# Mutating a minibinder against a Wolbachia DUF2188 protein

The target is a DUF2188 domain-containing protein from Wolbachia pipientis.

Target sequence: MTMQRRSTQRQSGEGKVFIHVTPSKNDSKWHVKEIGSKDEPRVYDTKEQAVKEAERDAREKSAREDVKSHVVIHDEHGKFEVVENFESH

Starting binder sequence: SYLRRIDVRTFDINKESDIIRYMREVVGVNESQLRKVLRHVRLAIPGFPQTADLGEIVVIIYRDGDRVVLNVLREVEPQ

Computed backbone of the complex, before any changes:
Amino acid sequence: MTMQRRSTQRQSGEGKVFIHVTPSKNDSKWHVKEIGSKDEPRVYDTKEQAVKEAERDAREKSAREDVKSHVVIHDEHGKFEVVENFESH
Amino acid sequence: SYLRRIDVRTFDINKESDIIRYMREVVGVNESQLRKVLRHVRLAIPGFPQTADLGEIVVIIYRDGDRVVLNVLREVEPQ
């Protein structure tokens, strides 16, 4: 892990995936969106469902692509609440 | 490595000088990292948070009306 801190090259920093769980004020739904993805956000009825789906996506992404994934969970006001970390195993 | 939030600050979207000062003086980022943060601040719209991945520092940016909220995360050892 110490090697990652000194490097700014694309390889060490390119292994992170961020998936956001955010509220939608338009319809009182919850969105799951991967940063950098061209796909539209997935929409769920509740925060709990959105979080579970985001966690599943993060685990699958980490295992499939050997990357570290992070689920960034926002509260019902849109503010950062917590980040969950997923290893590549 | 795990990410953990180490700070959170709110700024007026029309006063980027406050964001610049904070990122330089409190967080301690270099100019390349600073430019990346500002680009993401400018892209932030409600409902679409931004992620500025600076390496060991990650900034999650959320637009709240005329303000932006910067959540500064840092890589830490998972213990």

All structures and binding changes described here are computed predictions, not laboratory measurements.

## Leucine in place of Asn71

The first variant carries leucine in place of the binder's Asn71, and the prediction is a large loss in affinity. Asn71, on the fourth strand, rests against the target's Phe80. Leucine might seem a natural partner for an aromatic ring, yet the variant has no reliably placed complex. Its extra bulk or the missing amide may be responsible. The starting design is kept.

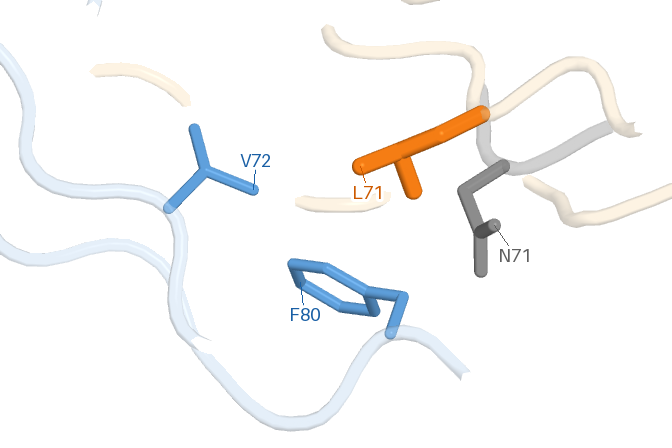
Leucine in place of Asn71 near the target's Val72 and Phe80, with the old side chain gray, the new one orange and target residues blue. These views use one predicted model apiece and draw its polar contacts as dashes; the description keeps to bonds found in a majority of the models.

## Serine in place of Glu56, lysine in place of Glu77

With serine in place of the binder's Glu56 and lysine in place of Glu77, the modelled interface is plausibly as stable as before. Neither position, on the third strand and in a loop respectively, touches the target consistently before or after. The binder's Glu75 loses its salt bridge to the target's Lys16, at no evident net cost. Neither mutation is retained.

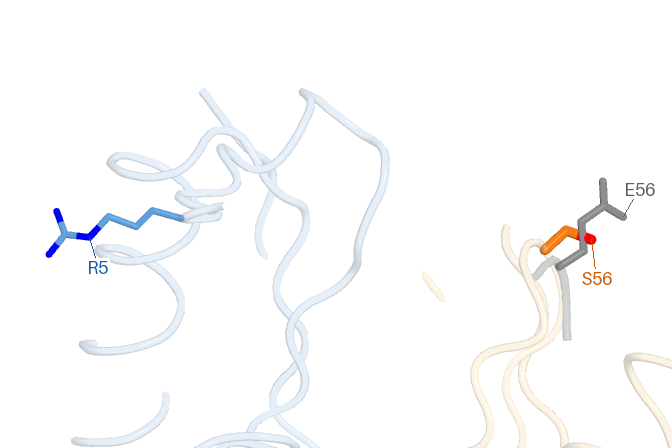
Serine in place of Glu56, shown with the target's Arg5.

## Phenylalanine in place of Tyr2, lysine in place of Leu73

The variant with phenylalanine in place of the binder's Tyr2 and lysine in place of Leu73 is predicted to bind far worse. Tyr2 lies against the target's Asn85, and Leu73 against its Phe80 and Val83. After mutation, the binding arrangement is uncertain. A charge pressed against nonpolar residues is a plausible cause, although the lost tyrosine hydroxyl may contribute. Both mutations are discarded.

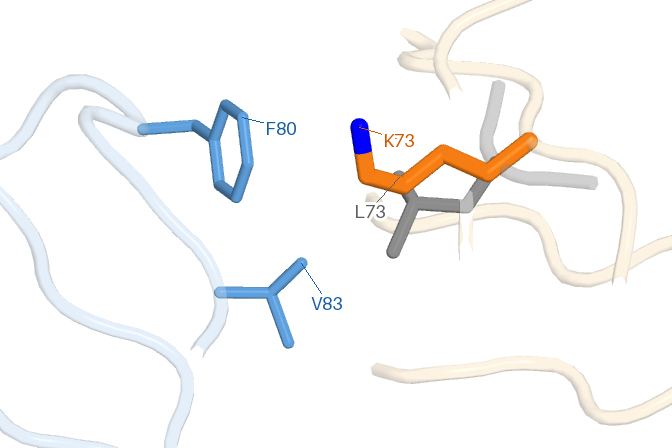
Lysine in place of Leu73 beside the target's Phe80 and Val83.

## Isoleucine in place of Val37, threonine in place of Gln50

With isoleucine in place of the binder's Val37 and threonine in place of Gln50, predicted binding is better. Position 37, in the second helix, makes no lasting target contact in either form. Gln50 makes none either, but Thr50 grazes the target's His20 and Ile35, while the binder's Pro49 loses contact with His20. Threonine branches at its beta carbon, which suits strands, so it may steady the second strand. The mutations cannot be credited separately, and both enter the best design so far.

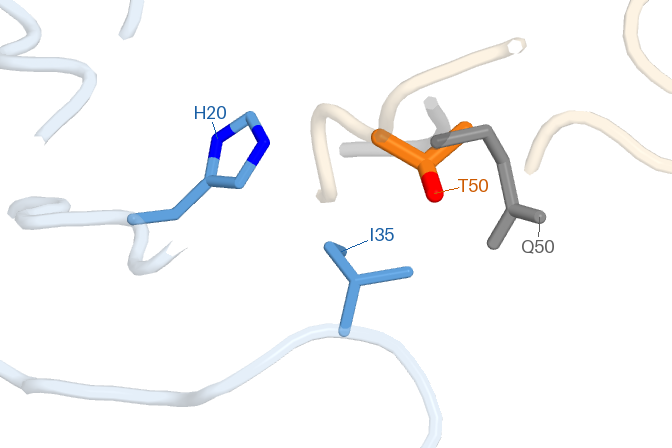
Threonine in place of Gln50 near the target's His20 and Ile35.

## Methionine in place of Pro49

Modelling methionine in place of the binder's Pro49 suggests poorer binding. Both side chains sit against the target's Thr22 and His74, but the binder shifts on the target, and its Glu75 no longer leans on the target's Lys16. Proline's ring restricts the backbone, so it may hold this loop in a shape that flexible methionine cannot maintain. Pro49 stays.

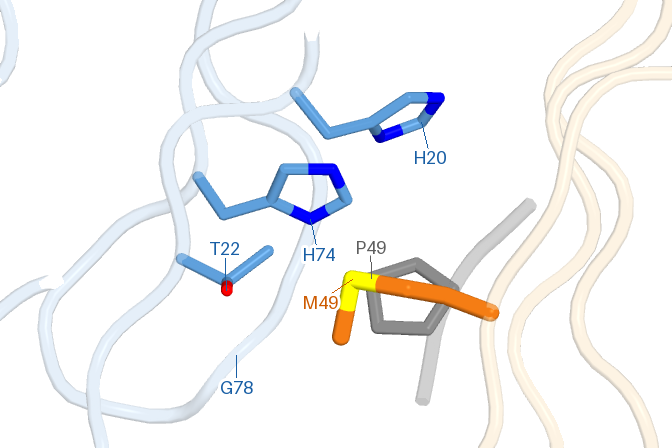
Methionine in place of Pro49 among the target's His20, Thr22, His74 and Gly78.

## Asparagine in place of Tyr2, threonine in place of Pro49

Asparagine in place of the binder's Tyr2, together with threonine in place of Pro49, probably brings a large loss in computed affinity. Asn2 still meets the target's Asn85. Thr49 hydrogen bonds to the target's His74 but leaves Thr22, and the binder's Tyr62 loses its hydrogen bond to the backbone of the target's His77. The result fits a preference for proline, though the smaller residue at position 2 may share the blame. Neither mutation is kept.

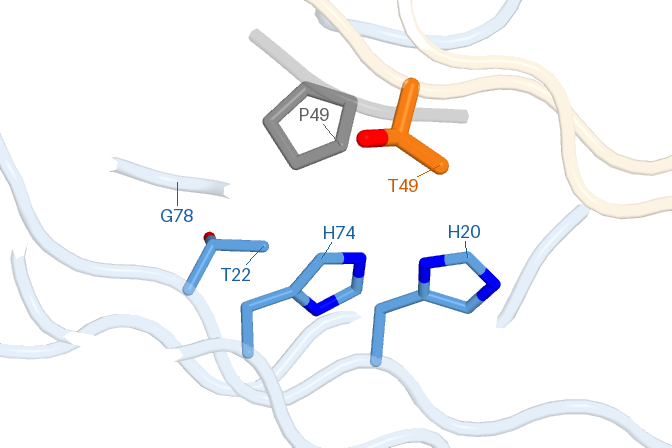
Threonine in place of Pro49 among the target's His20, Thr22, His74 and Gly78.

## Arginine in place of Lys36, threonine in place of Glu56

With arginine in place of the binder's Lys36 and threonine in place of Glu56, the modelled interface is plausibly more stable. Neither position holds a contact with the target in either design, and the binder's Val58 even loses touch with the target's Lys16. The contacts therefore do not explain the gain. An effect on the binder's own fold is possible, since arginine suits helices and threonine suits strands. This variant becomes the best design so far.

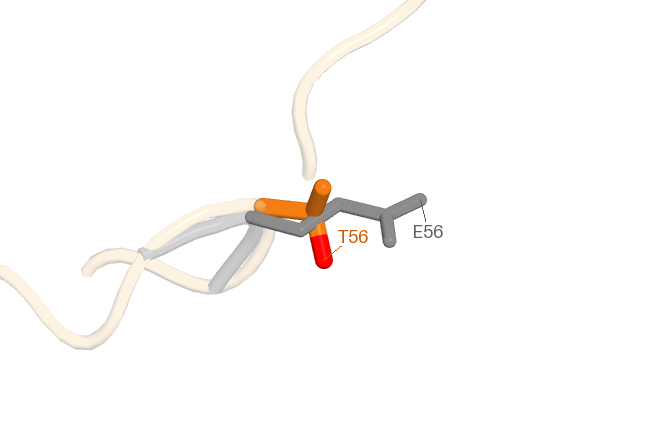
Threonine in place of Glu56, with no target residue close enough to draw.

## Asparagine in place of Leu3

The variant with asparagine in place of the binder's Leu3 is expected to bind far worse. Leu3, on the first strand, nestles against the target's Phe18, His70 and Val83, and makes a backbone hydrogen bond to Asn85. With asparagine, no dependable complex emerges. The two side chains have similar shapes, so this single mutation suggests that the site needs a nonpolar surface, which a short amide cannot supply. Leu3 is retained.

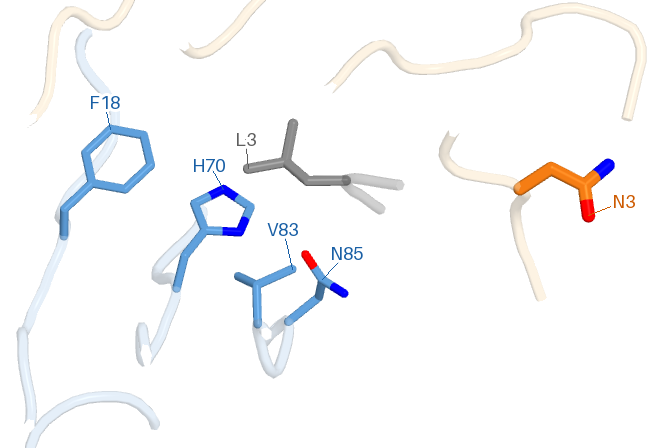
Asparagine in place of Leu3, laid onto the earlier design's pose beside the target's Phe18, His70, Val83 and Asn85.

## Leucine in place of Thr51, tryptophan in place of Tyr62

With leucine in place of the binder's Thr51 and tryptophan in place of Tyr62, predicted binding is much worse. Leu51, on the second strand, keeps threonine's contact with the target's Phe18 but cannot make its hydrogen bond to His20. Trp62, on the third strand, preserves tyrosine's contacts along the target's His77 to Lys79, adding a hydrogen bond to the Gly78 backbone and packing against His77.

Elsewhere, the binder's Ile60 parts from the target's Val72, and the binder's Ser1 loses a backbone hydrogen bond to the target's Glu87. The missing threonine hydroxyl, the larger ring or both may outweigh the added contacts. The pair is dropped.

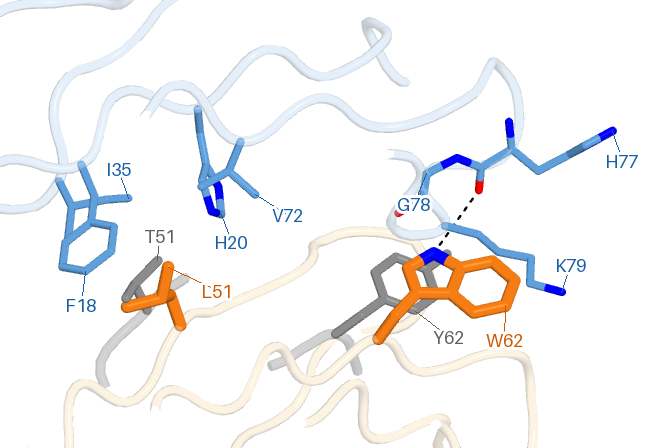
Tryptophan in place of Tyr62 and leucine in place of Thr51, with target residues including Phe18, His20, His77, Gly78 and Lys79.

## Threonine in place of Leu3, leucine in place of Asn71

Modelling threonine in place of the binder's Leu3 with leucine in place of Asn71 suggests far poorer binding. The binder cannot be placed with confidence. Threonine is probably too short and polar to cover the target's Phe18, His70 and Val83. However, Leu71 has already produced a large predicted loss alone, so this variant says little about threonine. Neither mutation is carried forward.

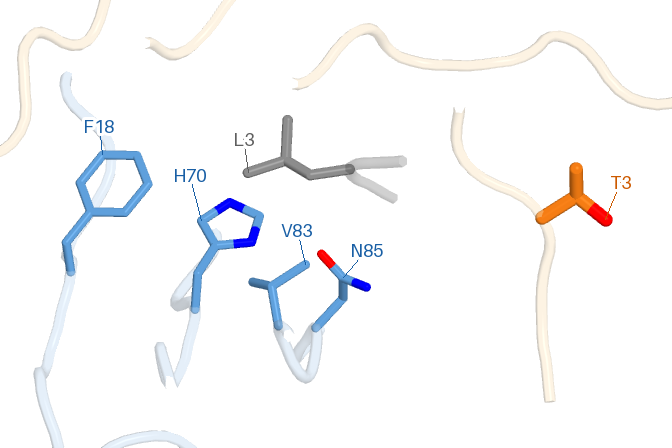
Threonine in place of Leu3, laid onto the earlier design's pose beside the target's Phe18, His70, Val83 and Asn85.

## Phenylalanine in place of Leu3, valine in place of Arg5

Phenylalanine in place of the binder's Leu3, combined with valine in place of Arg5, probably causes a steep fall in computed affinity. Again the complex is poorly defined. Phenylalanine is nonpolar but may be too broad for leucine's site, while valine lacks the long stem that Arg5 lays against the target's Phe80. Either could be responsible, and both are set aside.

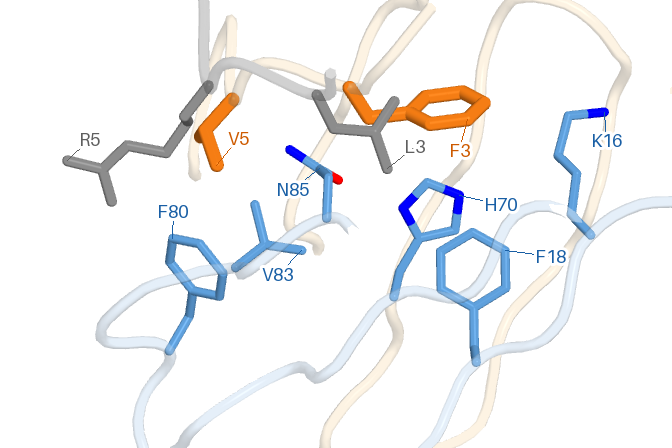
Phenylalanine in place of Leu3 and valine in place of Arg5, with target residues including Phe18, His70, Phe80 and Val83.

## Lysine in place of Arg5, isoleucine in place of Thr50

With lysine in place of the binder's Arg5 and isoleucine in place of Thr50, the modelled interface is plausibly much less stable. Lys5 preserves both the positive charge and the contact with the target's Phe80, whereas Ile50 gives up threonine's light touch on the target's His20 and Ile35. These small contact changes do not account for so large a loss. The best design so far is unchanged.

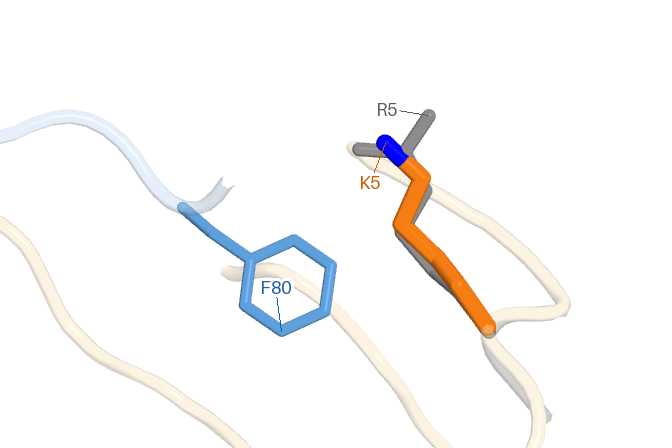
Lysine in place of Arg5 beside the target's Phe80.

## Glycine in place of Pro46

The variant with glycine in place of the binder's Pro46 is predicted to bind far better. This position, in the second helix, has no persistent target contact in either form, but the interface rearranges. The binder's Tyr62 trades its hydrogen bond to the target's His77 backbone for packing against His74 and Phe80, and the binder's Val58 regains the target's Lys16. Meanwhile the binder's Leu3 and Arg5 leave the target's Phe18 and Phe80, respectively.

Glycine allows backbone angles that proline forbids, so it may let the neighboring loop and strands settle into a better fit. This variant becomes the best design so far.

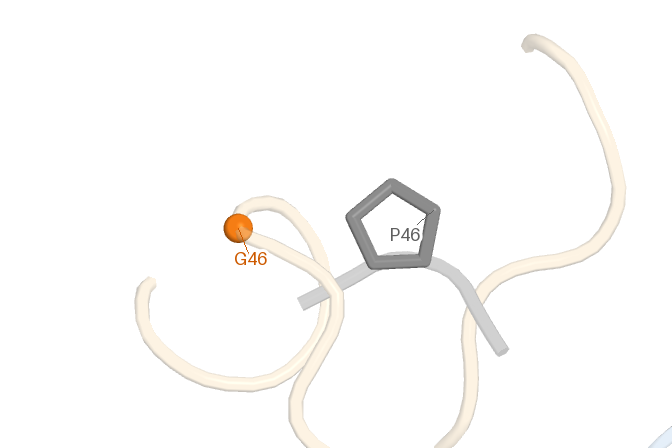
Glycine in place of Pro46, with the old binder laid onto the new pose and no target residue close enough to draw.

## Isoleucine in place of Val58

With isoleucine in place of the binder's Val58, predicted binding is essentially unaffected. Both branched, nonpolar side chains lie against the target's Lys16 and Phe18, although the binder's Asp53 no longer packs against Lys16. This third-strand site apparently accommodates an extra carbon without benefiting from it. Val58 stays.

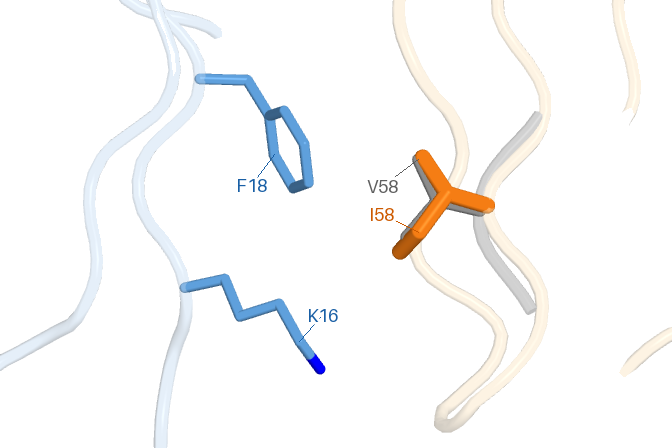
Isoleucine in place of Val58 against the target's Lys16 and Phe18.

## Lysine in place of Ile60, aspartate in place of Glu75

Modelling lysine in place of the binder's Ile60 with aspartate in place of Glu75 suggests much poorer binding. Ile60 covers the target's Val72 and Phe80, while Glu75 forms salt bridges with its Lys16 and Lys68. The variant yields no trustworthy binding arrangement. Lysine would put a charge on a nonpolar patch, and aspartate may be too short to reach the target's lysines, but these effects cannot be separated. Both mutations are discarded.

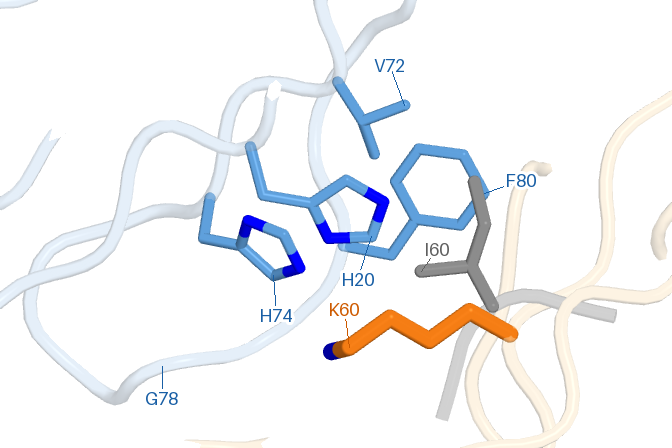
Lysine in place of Ile60, with target residues including His20, Val72, His74 and Phe80.

## Methionine in place of Thr50, asparagine in place of Asp53

Methionine in place of the binder's Thr50, with asparagine in place of Asp53, probably lowers computed affinity. Met50 now rests on the target's Ile35. Asn53 keeps aspartate's contact with the target's Phe18 but loses the packing, salt bridge and backbone hydrogen bond with Lys16, from which the binder's Val58 also withdraws. Removing the negative charge is a likely cause, though methionine may contribute. Neither mutation is kept.

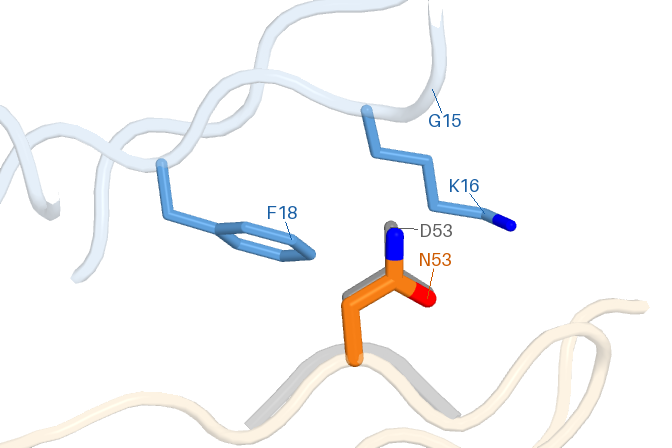
Asparagine in place of Asp53 near the target's Gly15, Lys16 and Phe18.

## Phenylalanine in place of Ser1, arginine in place of Leu3

With phenylalanine in place of the binder's Ser1 and arginine in place of Leu3, the modelled interface is plausibly less stable. Phe1 spreads over the target's Lys68, His70, Asn85 and Glu87, but forfeits serine's hydrogen bonds to Lys68 and Glu87. Arg3 packs against and hydrogen bonds to the target's His70, yet loses Val83 and the backbone hydrogen bond to Asn85.

Arginine's long stem may partly substitute for leucine, but its charge approaches the target's Lys16, which loses its salt bridge to the binder's Glu75. Repulsion may therefore contribute to the decline. The pair is not retained.

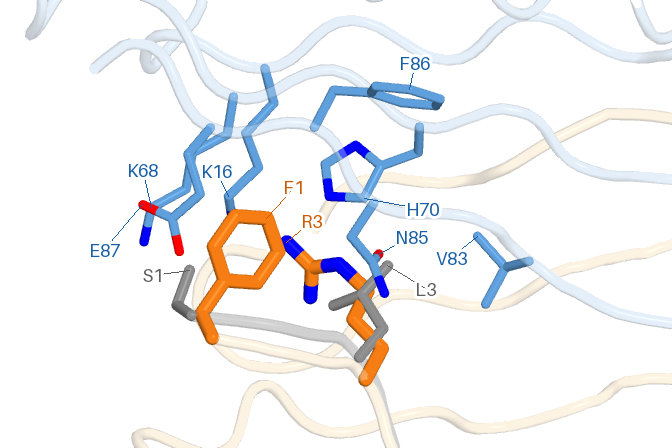
Phenylalanine in place of Ser1 and arginine in place of Leu3, with target residues including Lys16, Lys68, His70, Val83, Asn85 and Glu87.

## The best design overall

The best design carries arginine in place of Lys36, isoleucine in place of Val37, glycine in place of Pro46, threonine in place of Gln50 and threonine in place of Glu56. It is predicted to bind far better than the starting design, with a confidently modelled interface.

Final binder sequence: SYLRRIDVRTFDINKESDIIRYMREVVGVNESQLRRILRHVRLAIGGFPTTADLGTIVVIIYRDGDRVVLNVLREVEPQ

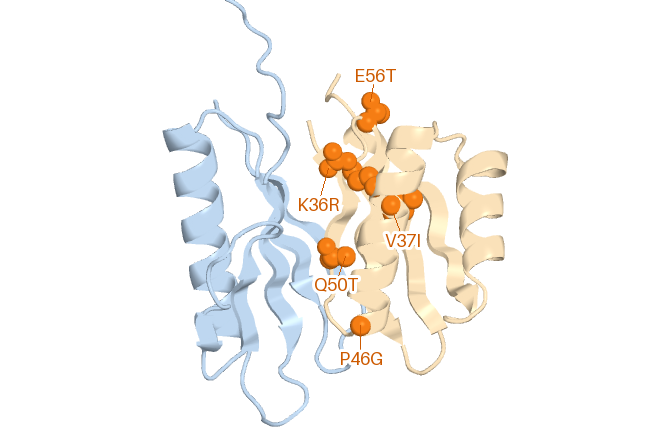
The final complex, with the target pale blue, the binder pale orange and side chains that differ from the start as orange spheres.

## What this target wants from a binder

The predictions favor medium-sized aliphatic side chains against the target's strands: leucine at binder position 3 for His70 and Val83, valine or isoleucine at 58 for Phe18, and isoleucine at 60 for Val72 and Phe80. The binder's Tyr62 and Asn71 also meet the target's Phe80, and its Pro49 fits against the target's Thr22 and His74.

They also favor acidic partners for the target's Lys16 and Lys68, supplied by the binder's Asp53, Glu75 and Glu77. Small hydroxyl side chains serve at binder positions 1 and 51, hydrogen bonding to the target's Lys68 and His20, respectively. Many of these preferences rest on paired mutations and remain tentative.

The clearest changes to avoid are asparagine at binder position 3, methionine at 49 and leucine at 71, each unfavorable alone. Positive charge on the target's nonpolar patch or near its Lys16 also looks unfavorable. The predicted gains come from positions that touch the target lightly or not at all, most clearly glycine at 46. The predictions thus favor preserving the contacting side chains while adjusting the structure that presents them.